Designing an antibody Fv against a MafI family immunity protein

The chemical problem at this site was to satisfy two kinds of surface at once. The target, a MafI family immunity protein from Bacteroidota, presented helices rich in nonpolar side chains next to loops bearing polar and acidic groups. Covering nonpolar surface is generally favorable, whereas burying a polar group is costly unless a new partner replaces the water it loses. All structures and binding effects described here were computed, not measured.

Target sequence: MINEILTLDDVKQFAKELISEGLSFHPDDDFHDYVNLETKEPTYSEEEAGLRNKLMDKCFEICEQEDVDIYTLMMEEFLLETGLNKIIPLPSNE

Starting Fv: VH: QVQLQESGPGLVKPSQTLSLTCSFSGFSLSTSGMGVGWIRQPSGKGLEWLAHIWWDDRKKYNPSLKSRLTISKDTSKNQVSLKITSVTAADTAVYFCAHLRQPLPYLDYWGQGTLVTVSS VL: DIQMTQSTSSLSASVGDRVTITCRASQSVSDFLNWYQQKPGKAVKLLIYYADYLQSGVPSRFSGSGSGTDYTLTISSLQQEDFATYFCQQSYRLTFTFGQGTKLEIK

A model of the two together, with the target as the first chain:
């Protein structure tokens, strides 16, 4: 897991790592709320969820500094990394 | 073909708990990206989103109602349930369930709705 | 909390007219804006998603436009079956909100 968010490339890398963990996520999500479907237990420990919430907060800060809409960026990264952009129409420029 | 149908009690007394069930077909909540939402409409009024649940059990509630709402799913039965506690006349509405999909969570297929009346 | 405002609650038009329905958000929703049609006794129908994408099976006379805070649903040539109430809805946040609705009546 990336441990710092300093650039837009880091924001995109964080999204890719979340997708690799099998997540379909939204920037408004609280990582304490994720549940493993098989075990019915939280996906993340208190520490792991807290870390991911803090990293997402940093993503908001970086996106604001770069004048980038985080909701659009995260949606686009999800579609690209999952290949769903081939099934669900994706705006090419936001 | 995606289809959804709501079922509920029709009539509920004030202060009781309203329980609703959405039964659906044409998709499964075992499939990544799938979700079900609840929306209500008081007579002659607009639409109010209540809650939704995703295939991975993540939930989101309308903040003004959050303390009274509980959403849950039964993936094997293709059902989603909503409970609303401590109902009043203000909870009288037609209740809809609808399908949504990430990452563009629009409500693409809706049930026909079920009327719930809160009356003494 | 993002407020969606449809300033016109009711609108009358004739078959063949071009009809425009507007929706304003209290903050930018960055094209995460959807349009729905509700007819009495029928399930609500999605028309437009992500501001200007037409849902499958929706007639091409329906279109969406706008950006930021201001969005528009247009019916290029009104038909008899278009008598309905139209709602905008933002999906920018996971806490969805709807406009109050615009009832379209055929003269």
């Amino acid at each position: 897991m990336i441990n710092e968010i300093l650039t837009l490339d880091d924001v995109k890398q964080f999204a890719k790592e979340l997708i690799s963990e099998g997540l379909s996520f939204h920037p408004d999500d609280d990582f304490h709320d994720y549940v493993n479907l098989e075990t019915k237990e939280p996906t993340y420990s208190e520490e792991e969820a807290g870390l991911r919430n803090k990293l997402m907060d940093k993503c908001f800060e970086i996106c604001e500094q770069e004048d980038v809409d985080i909701y659009t960026l995260m949606m686009e990264e999800f579609l690209l990394e999952t290949g769903l952009n081939k099934i669900i129409p994706l705006p090419s420029n936001e | 073909q995606v289809q959804l149908q709501e079922s509920g009690p029709g009539l509920v007394k004030p202060s009781q708990t309203l329980s609703l069930t959405c039964s659906f077909s044409g998709f499964s909540l075992s499939t990544s990206g799938m979700g079900v939402g609840w929306i209500r409409q008081p007579s002659g009024k607009g639409l109010e989103w209540l809650a939704h649940i995703w295939w991975d059990d993540r939930k989101k509630y309308n903040p003004s109602l959050k303390s009274r709402l509980t959403i849950s799913k039964d993936t094997s039965k293709n059902q989603v349930s909503l409970k609303i506690t401590s109902v009043t006349a203000a909870d009288t509405a037609v209740y809809f369930c609808a399908h949504l999909r990430q990452p563009l969570p629009y409500l693409d297929y809706w049930g026909q709705g079920t009327l719930v009346t809160v009356s003494s | 909390d993002i407020q969606m405002t449809q300033s016109t609650s009711s609108l009358s038009a004739s078959v063949g007219d071009r009809v425009t329905i507007t929706c304003r958000a209290s903050q930018s929703v960055s094209d995460f804006l959807n349009w729905y049609q509700q007819k009495p006794g029928k399930a609500v129908k999605l028309l437009i998603y992500y501001a200007d994408y037409l849902q499958s099976g929706v007639p091409s006379r329906f279109s969406g436009s706008g950006s930021g805070t201001d969005y528009t649903l247009t019916i290029s040539s009104l038909q008899q079956e278009d008598f309905a109430t139209y709602f905008c809805q933002q999906s920018y946040r996971l806490t969805f909100t709807f406009g109050q609705g615009t009832k379209l009546e055929i003269k």

Binder residues are marked HC for the heavy chain or LC for the light chain, and numbering runs sequentially along each chain rather than by an antibody scheme. Each mutant was compared with the parent sequence, meaning the best design up to that point.

The first mutant carried HC D57→V in CDR-H2, and its predicted affinity was about the same as that of the starting design. The aspartate had only grazed target V35 and L37, while valine packed against both. A nonpolar side chain suited these loop residues chemically, but the closer contact brought no clear advantage, and the edit was not kept.

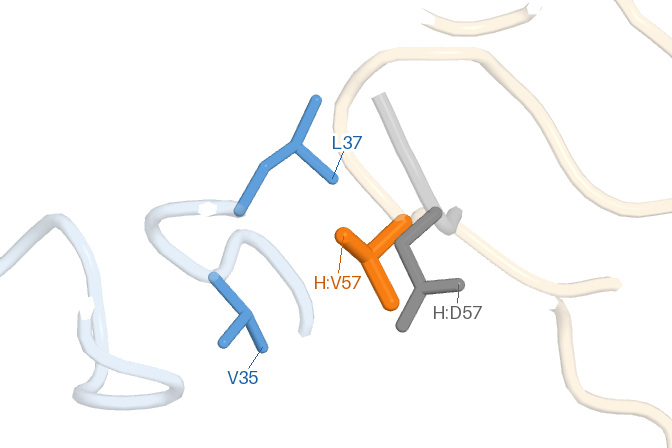
HC D57→V beside target V35 and L37, with the old side chain in gray, the new one in orange and target residues in blue. In every panel, a dashed line is a polar contact in that particular model; the text goes by what most predictions agree on, which may be fewer bonds.

HC Q102→L, in CDR-H3, scored below the parent sequence. Glutamine had both touched target S24 and hydrogen-bonded to it, and leucine could keep only the packing. Losing the polar partner probably mattered, even though LC Y53 gained a hydrogen bond to the backbone of target L90. Glutamine stayed.

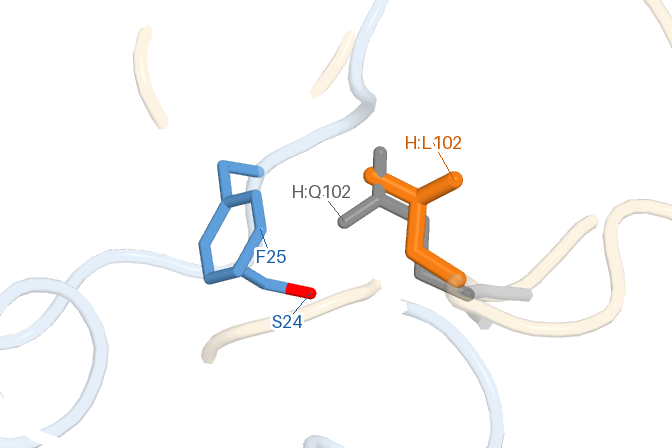
HC Q102→L with target S24 and F25.

The next mutant combined HC W54→Q and HC R58→Q in CDR-H2, and predicted affinity was higher. HC W54 had made no stable contact, whereas its replacement hydrogen-bonded to target S24. HC Q58 still lay against target Y34, but gave up the arginine's salt bridge to target D29 and its hydrogen bonds to target Y34 and the S24 backbone.

Nearby, HC D56 gained hydrogen bonds to the side chain and backbone of target S24, and HC W55 reached target F78. Packing was lost between HC Q102 and target S24, and between LC R93 and target D28. Removing two bulky residues may have let the loop settle better, though neither edit could be credited alone. This mutant became the parent sequence.

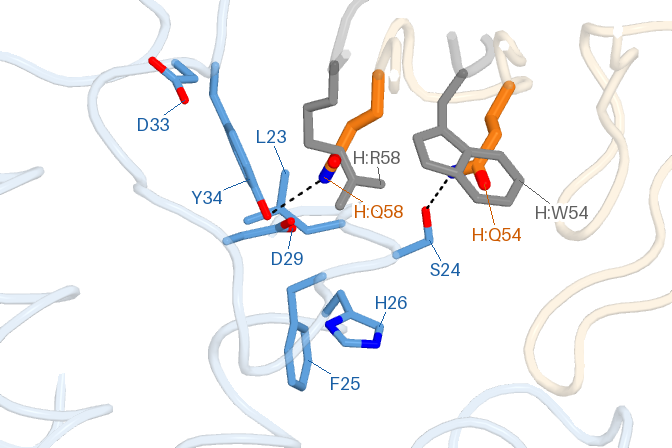
HC W54→Q and HC R58→Q with target residues including S24, D29 and Y34.

With LC Y50→S in CDR-L2, predicted affinity was lower. The tyrosine had covered target M75 and I88, and serine, apparently too short for that nonpolar patch, made no lasting contact. A new salt bridge from HC K66 to target D33 did not make up the difference, so tyrosine was retained.

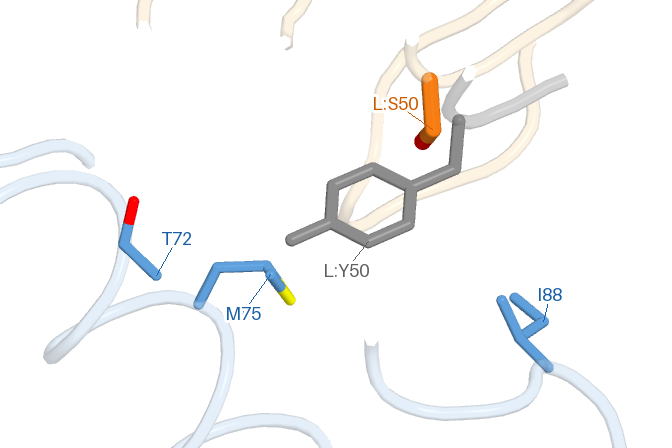
LC Y50→S with target T72, M75 and I88.

HC R101→Q, in CDR-H3, scored above the parent sequence. Arginine had only brushed target L84 and I87, while glutamine rested against target I88. LC Y53 also gained packing against target L90 and P91. A neutral side chain was plausibly easier to accommodate than a charge beside these hydrophobic residues. The edit was carried forward.

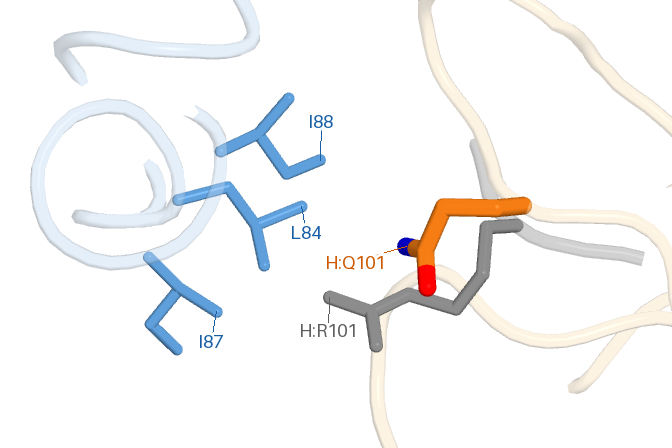
HC R101→Q with target L84, I87 and I88.

HC D57→F left predicted affinity essentially unchanged. In this parent sequence the aspartate already lay against target L37, and phenylalanine did the same. As with valine, extra hydrophobicity at this CDR-H2 position offered no evident benefit, and aspartate remained.

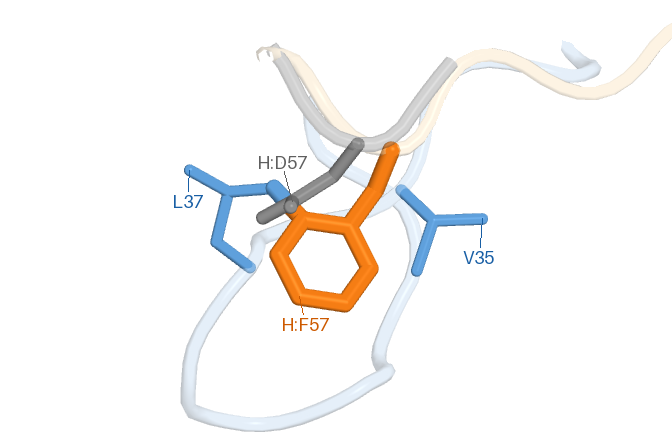
HC D57→F with target V35 and L37.

A mutant pairing HC P103→F in CDR-H3 with LC Y92→K in CDR-L3 scored far below the parent sequence. Proline had fitted against target M75, F78 and L79, whereas phenylalanine touched target F78 and L84. Lysine kept the backbone hydrogen bond to target H26 and the contact with target Y71, but met target D69 through a salt bridge in place of the tyrosine's hydrogen bond and packing.

The binder also shifted on the target. HC Q102 gained a hydrogen bond to target S24, but HC Q54 lost its own, HC D56 lost its bond to that residue's backbone, and HC W55 left target F78. Replacing a compact, rigid proline with a large aromatic residue may have forced the shift, although the edits were not tested separately. Both were discarded.

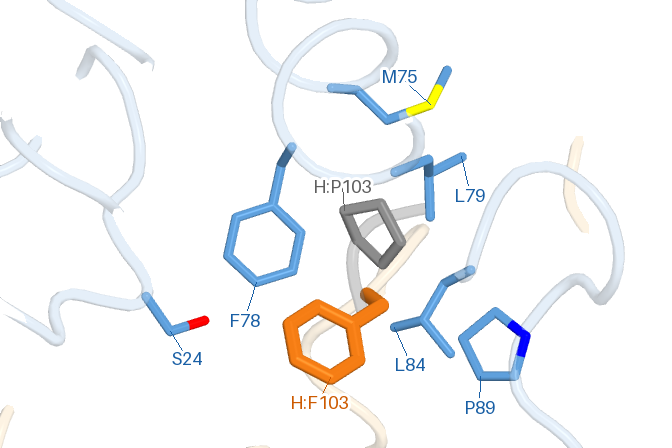
HC P103→F with target residues including M75, F78, L79 and L84.

HC Q102→W gave higher predicted affinity. By this stage the glutamine made only glancing contact with target L84 and I88. Tryptophan spanned target S24, H26 and F78, so its broad ring appeared to link the polar loop with the helical surface. CDR-H2 also gained hydrogen bonds to the target backbone, from HC W55 to G22 and from HC D57 to L37. The edit joined the parent sequence.

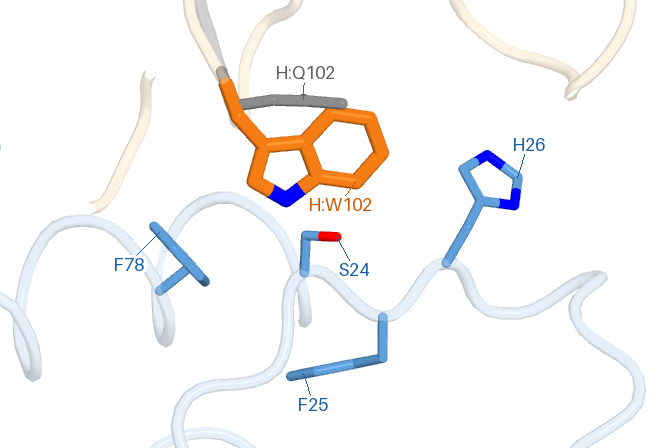
HC Q102→W with target S24, F25, H26 and F78.

HC Q54→W and HC W102→Q together restored two starting residues, and predicted affinity was much lower. Tryptophan at HC 54 packed against target S24, which glutamine had by now only skimmed. Glutamine at HC 102 kept target F78 but lost target S24 and H26. The backbone bonds to target G22 and L37 disappeared, as did the contact of HC D56 with target L23. The result fitted an important role for HC W102, though the other edit may have contributed. Neither was kept.

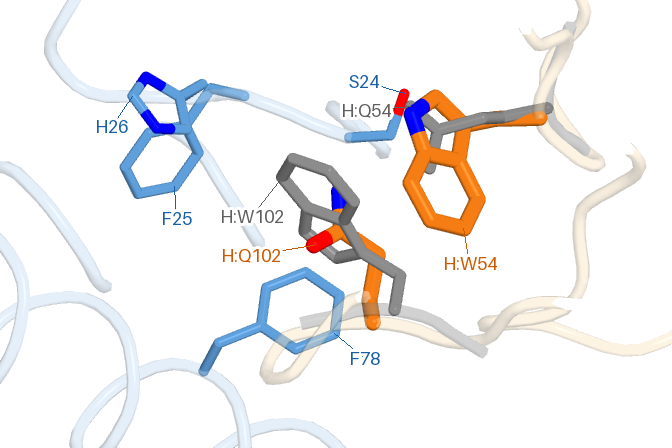
HC Q54→W and HC W102→Q with target S24, F25, H26 and F78.

The CDR-H2 edit HC D56→N scored far below the parent sequence. Aspartate had sat against target L23 and S24, hydrogen-bonding to both the side chain and backbone of the serine. Asparagine made only marginal contacts. The neighboring bonds to target G22 and L37 were lost too, along with the packing of LC Y49 against target I88. Asparagine is nearly the same size as aspartate, which suggested that the carboxylate, with its two acceptor oxygens, was what held the loop in place. The edit was dropped.

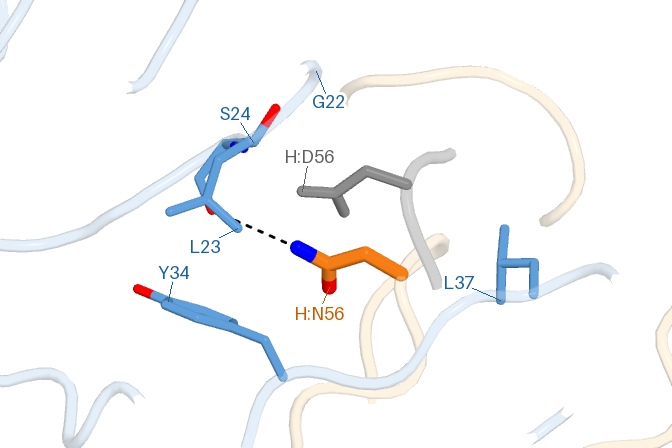
HC D56→N with target G22, L23, S24, Y34 and L37.

For LC L94→T in CDR-L3, predicted affinity was about level with that of the parent sequence. Leucine had touched target H26 and D28, and threonine touched only the histidine. The contact with the aspartate therefore seemed dispensable, but with nothing gained, leucine stayed.

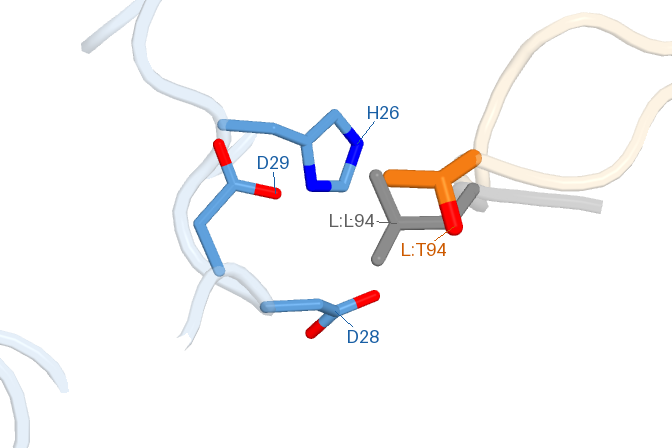
LC L94→T with target H26, D28 and D29.

LC F32→Y, in CDR-L1, lowered predicted affinity. Phenylalanine had lain across target Y71, T72 and M75. Tyrosine kept the methionine contact but traded the other packing for hydrogen bonds to the backbone of target Y71 and T72, and LC L94 lost touch with target D28. Backbone groups in a helix usually have partners already, so the new bonds may have been poor compensation. Phenylalanine was retained.

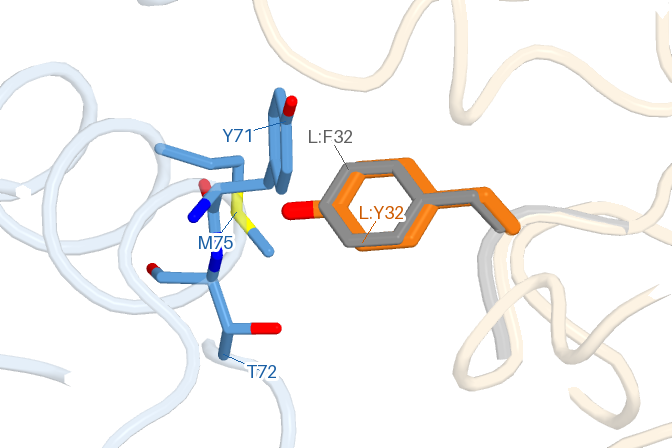
LC F32→Y with target Y71, T72 and M75.

With HC D56→T, predicted affinity was far lower. Threonine lost the aspartate's hold on target L23 and S24 and merely grazed target V35 and L37. The backbone bonds to target G22 and L37 vanished again, as did a salt bridge from HC K60 to target D29. A hydroxyl thus seemed no more able than an amide to replace the carboxylate, and the parent sequence stood.

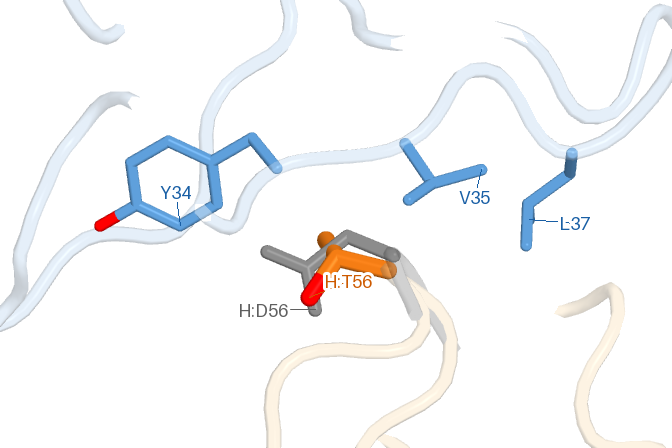
HC D56→T with target Y34, V35 and L37, with the old binder laid onto the new pose.

HC Y106→H, in CDR-H3, scored far below the parent sequence and was rejected. The tyrosine had scarcely touched target I88, yet the mutant could not be placed reliably on the target. So slight a contact did not explain the loss. The tyrosine may have supported the shape of the loop.

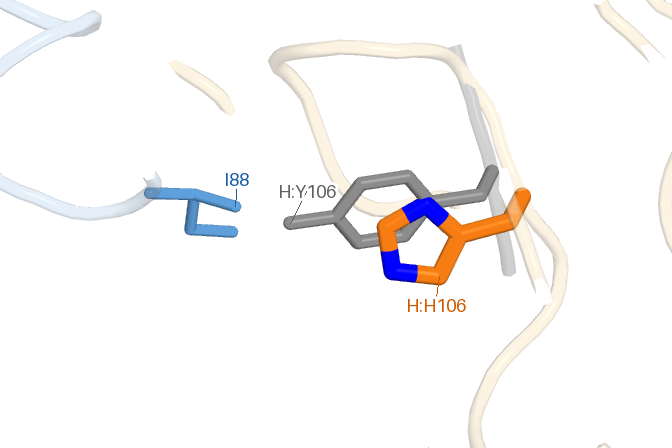
HC Y106→H with target I88.

Combining HC D56→S with LC R93→F in CDR-L3 gave much lower predicted affinity. No dependable binding arrangement emerged, so new contacts could not be read. The edits removed both the carboxylate that had bonded to target S24 and an arginine that had formed a salt bridge with target D28 while hydrogen-bonding to and resting against target Y71. Earlier mutants at HC 56 suggested that the first edit could have sufficed, leaving the cost of the second unknown. Neither was adopted.

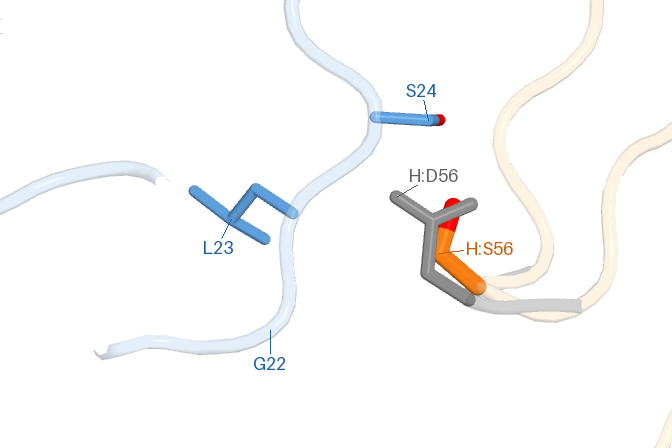
HC D56→S with target G22, L23 and S24, with the mutant laid onto the pose of the parent sequence.

HC Q54→T scored about the same as the parent sequence. Threonine packed against and hydrogen-bonded to target S24, which glutamine had hardly reached, but HC D57 lost its bond to the backbone of target L37. These changes within CDR-H2 may have cancelled out, and glutamine stayed.

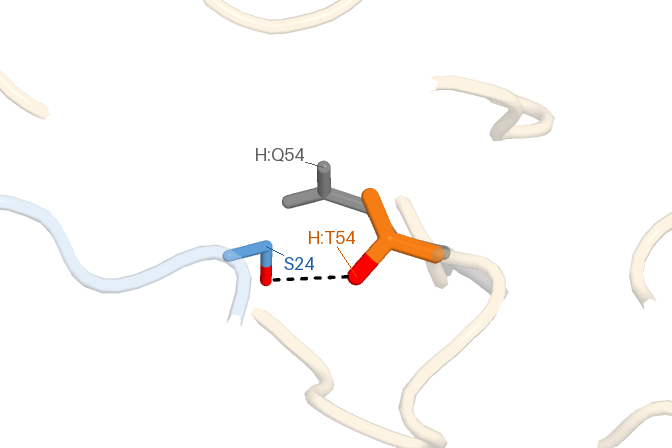
HC Q54→T with target S24.

LC S30→G, in CDR-L1, made no clear difference to predicted affinity. Serine had hydrogen-bonded to target D69, whereas glycine only skimmed target D69 and T72. That bond appeared to be worth little, perhaps because water could replace it. The edit was not carried forward.

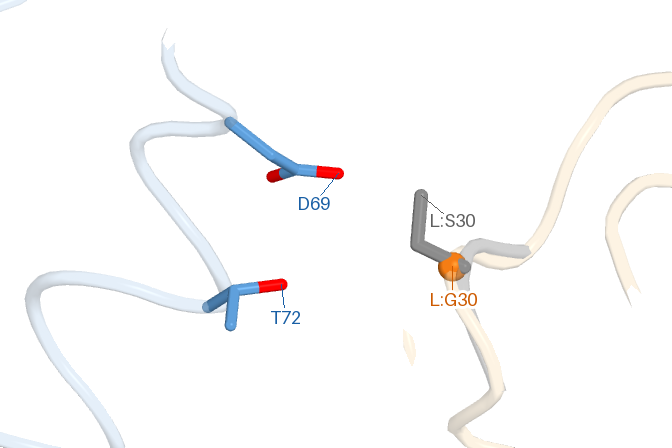
LC S30→G with target D69 and T72.

The mutant carrying HC W102→L scored far below the parent sequence. Leucine gave up the contacts with target S24, H26 and F78 and only brushed target L84. CDR-H2 again lost its backbone bonds to target G22 and L37 and the HC D56 contact with target L23. Since leucine had also scored below glutamine here, hydrophobicity alone seemed insufficient, and the reach and flat shape of tryptophan probably mattered. Tryptophan was kept.

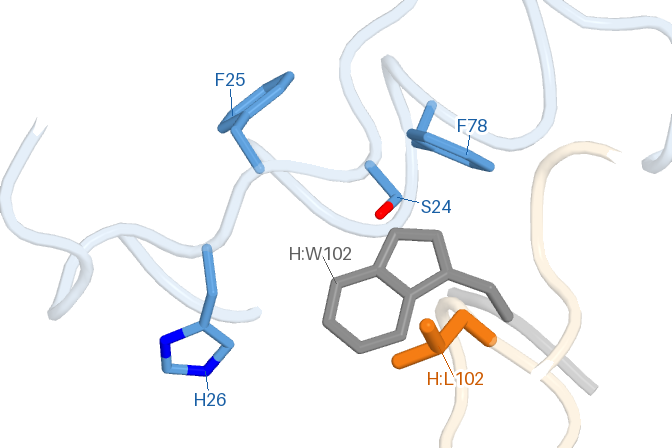
HC W102→L with target S24, F25, H26 and F78.

The best design overall carried HC W54→Q, HC R58→Q, HC R101→Q and HC Q102→W, with the light chain unchanged. Its predicted affinity was far higher than that of the starting Fv, and its interface was modelled with confidence.

Final Fv: VH: QVQLQESGPGLVKPSQTLSLTCSFSGFSLSTSGMGVGWIRQPSGKGLEWLAHIQWDDQKKYNPSLKSRLTISKDTSKNQVSLKITSVTAADTAVYFCAHLQWPLPYLDYWGQGTLVTVSS VL: DIQMTQSTSSLSASVGDRVTITCRASQSVSDFLNWYQQKPGKAVKLLIYYADYLQSGVPSRFSGSGSGTDYTLTISSLQQEDFATYFCQQSYRLTFTFGQGTKLEIK

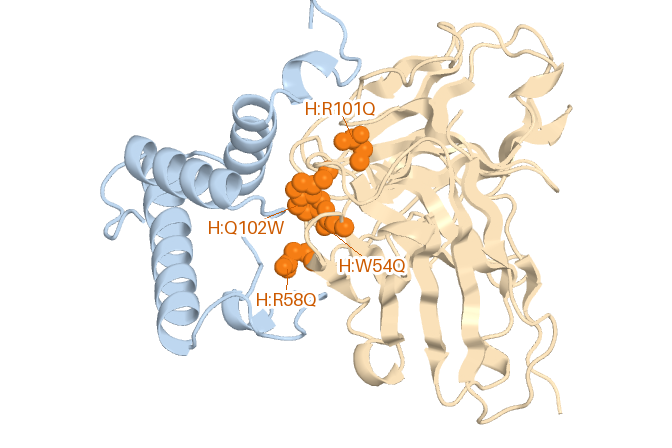
The whole final complex, with the target in pale blue, the binder in pale orange and side chains that differ from the start as orange spheres.

The predictions favored a binder that held the loop around target S24 and the neighboring helical surface together. The clearest preferences were for aspartate at HC 56, bonding to the serine's side chain and backbone, and tryptophan at HC 102, reaching across to target F78. Glutamine was preferred to arginine at HC 101 beside target I88, and glutamines at HC 54 and HC 58 helped as a pair. Around target M75, the favored design kept aromatic rings at LC F32 and LC Y50. It also kept HC P103 on the helix, LC Y92 at target D69 and LC R93 at target D28, although these three were changed only in double mutants.

The predictions argued against neutral substitutes at HC 56, leucine at HC 102, histidine in place of HC Y106, serine at LC 50 and an added hydroxyl at LC 32. Threonine at HC 54 and the edits tried at HC 57, LC 30 and LC 94 were tolerated without gain. On this target, the predictions favored side chains that fitted their own patch while leaving the contacts of their neighbors intact.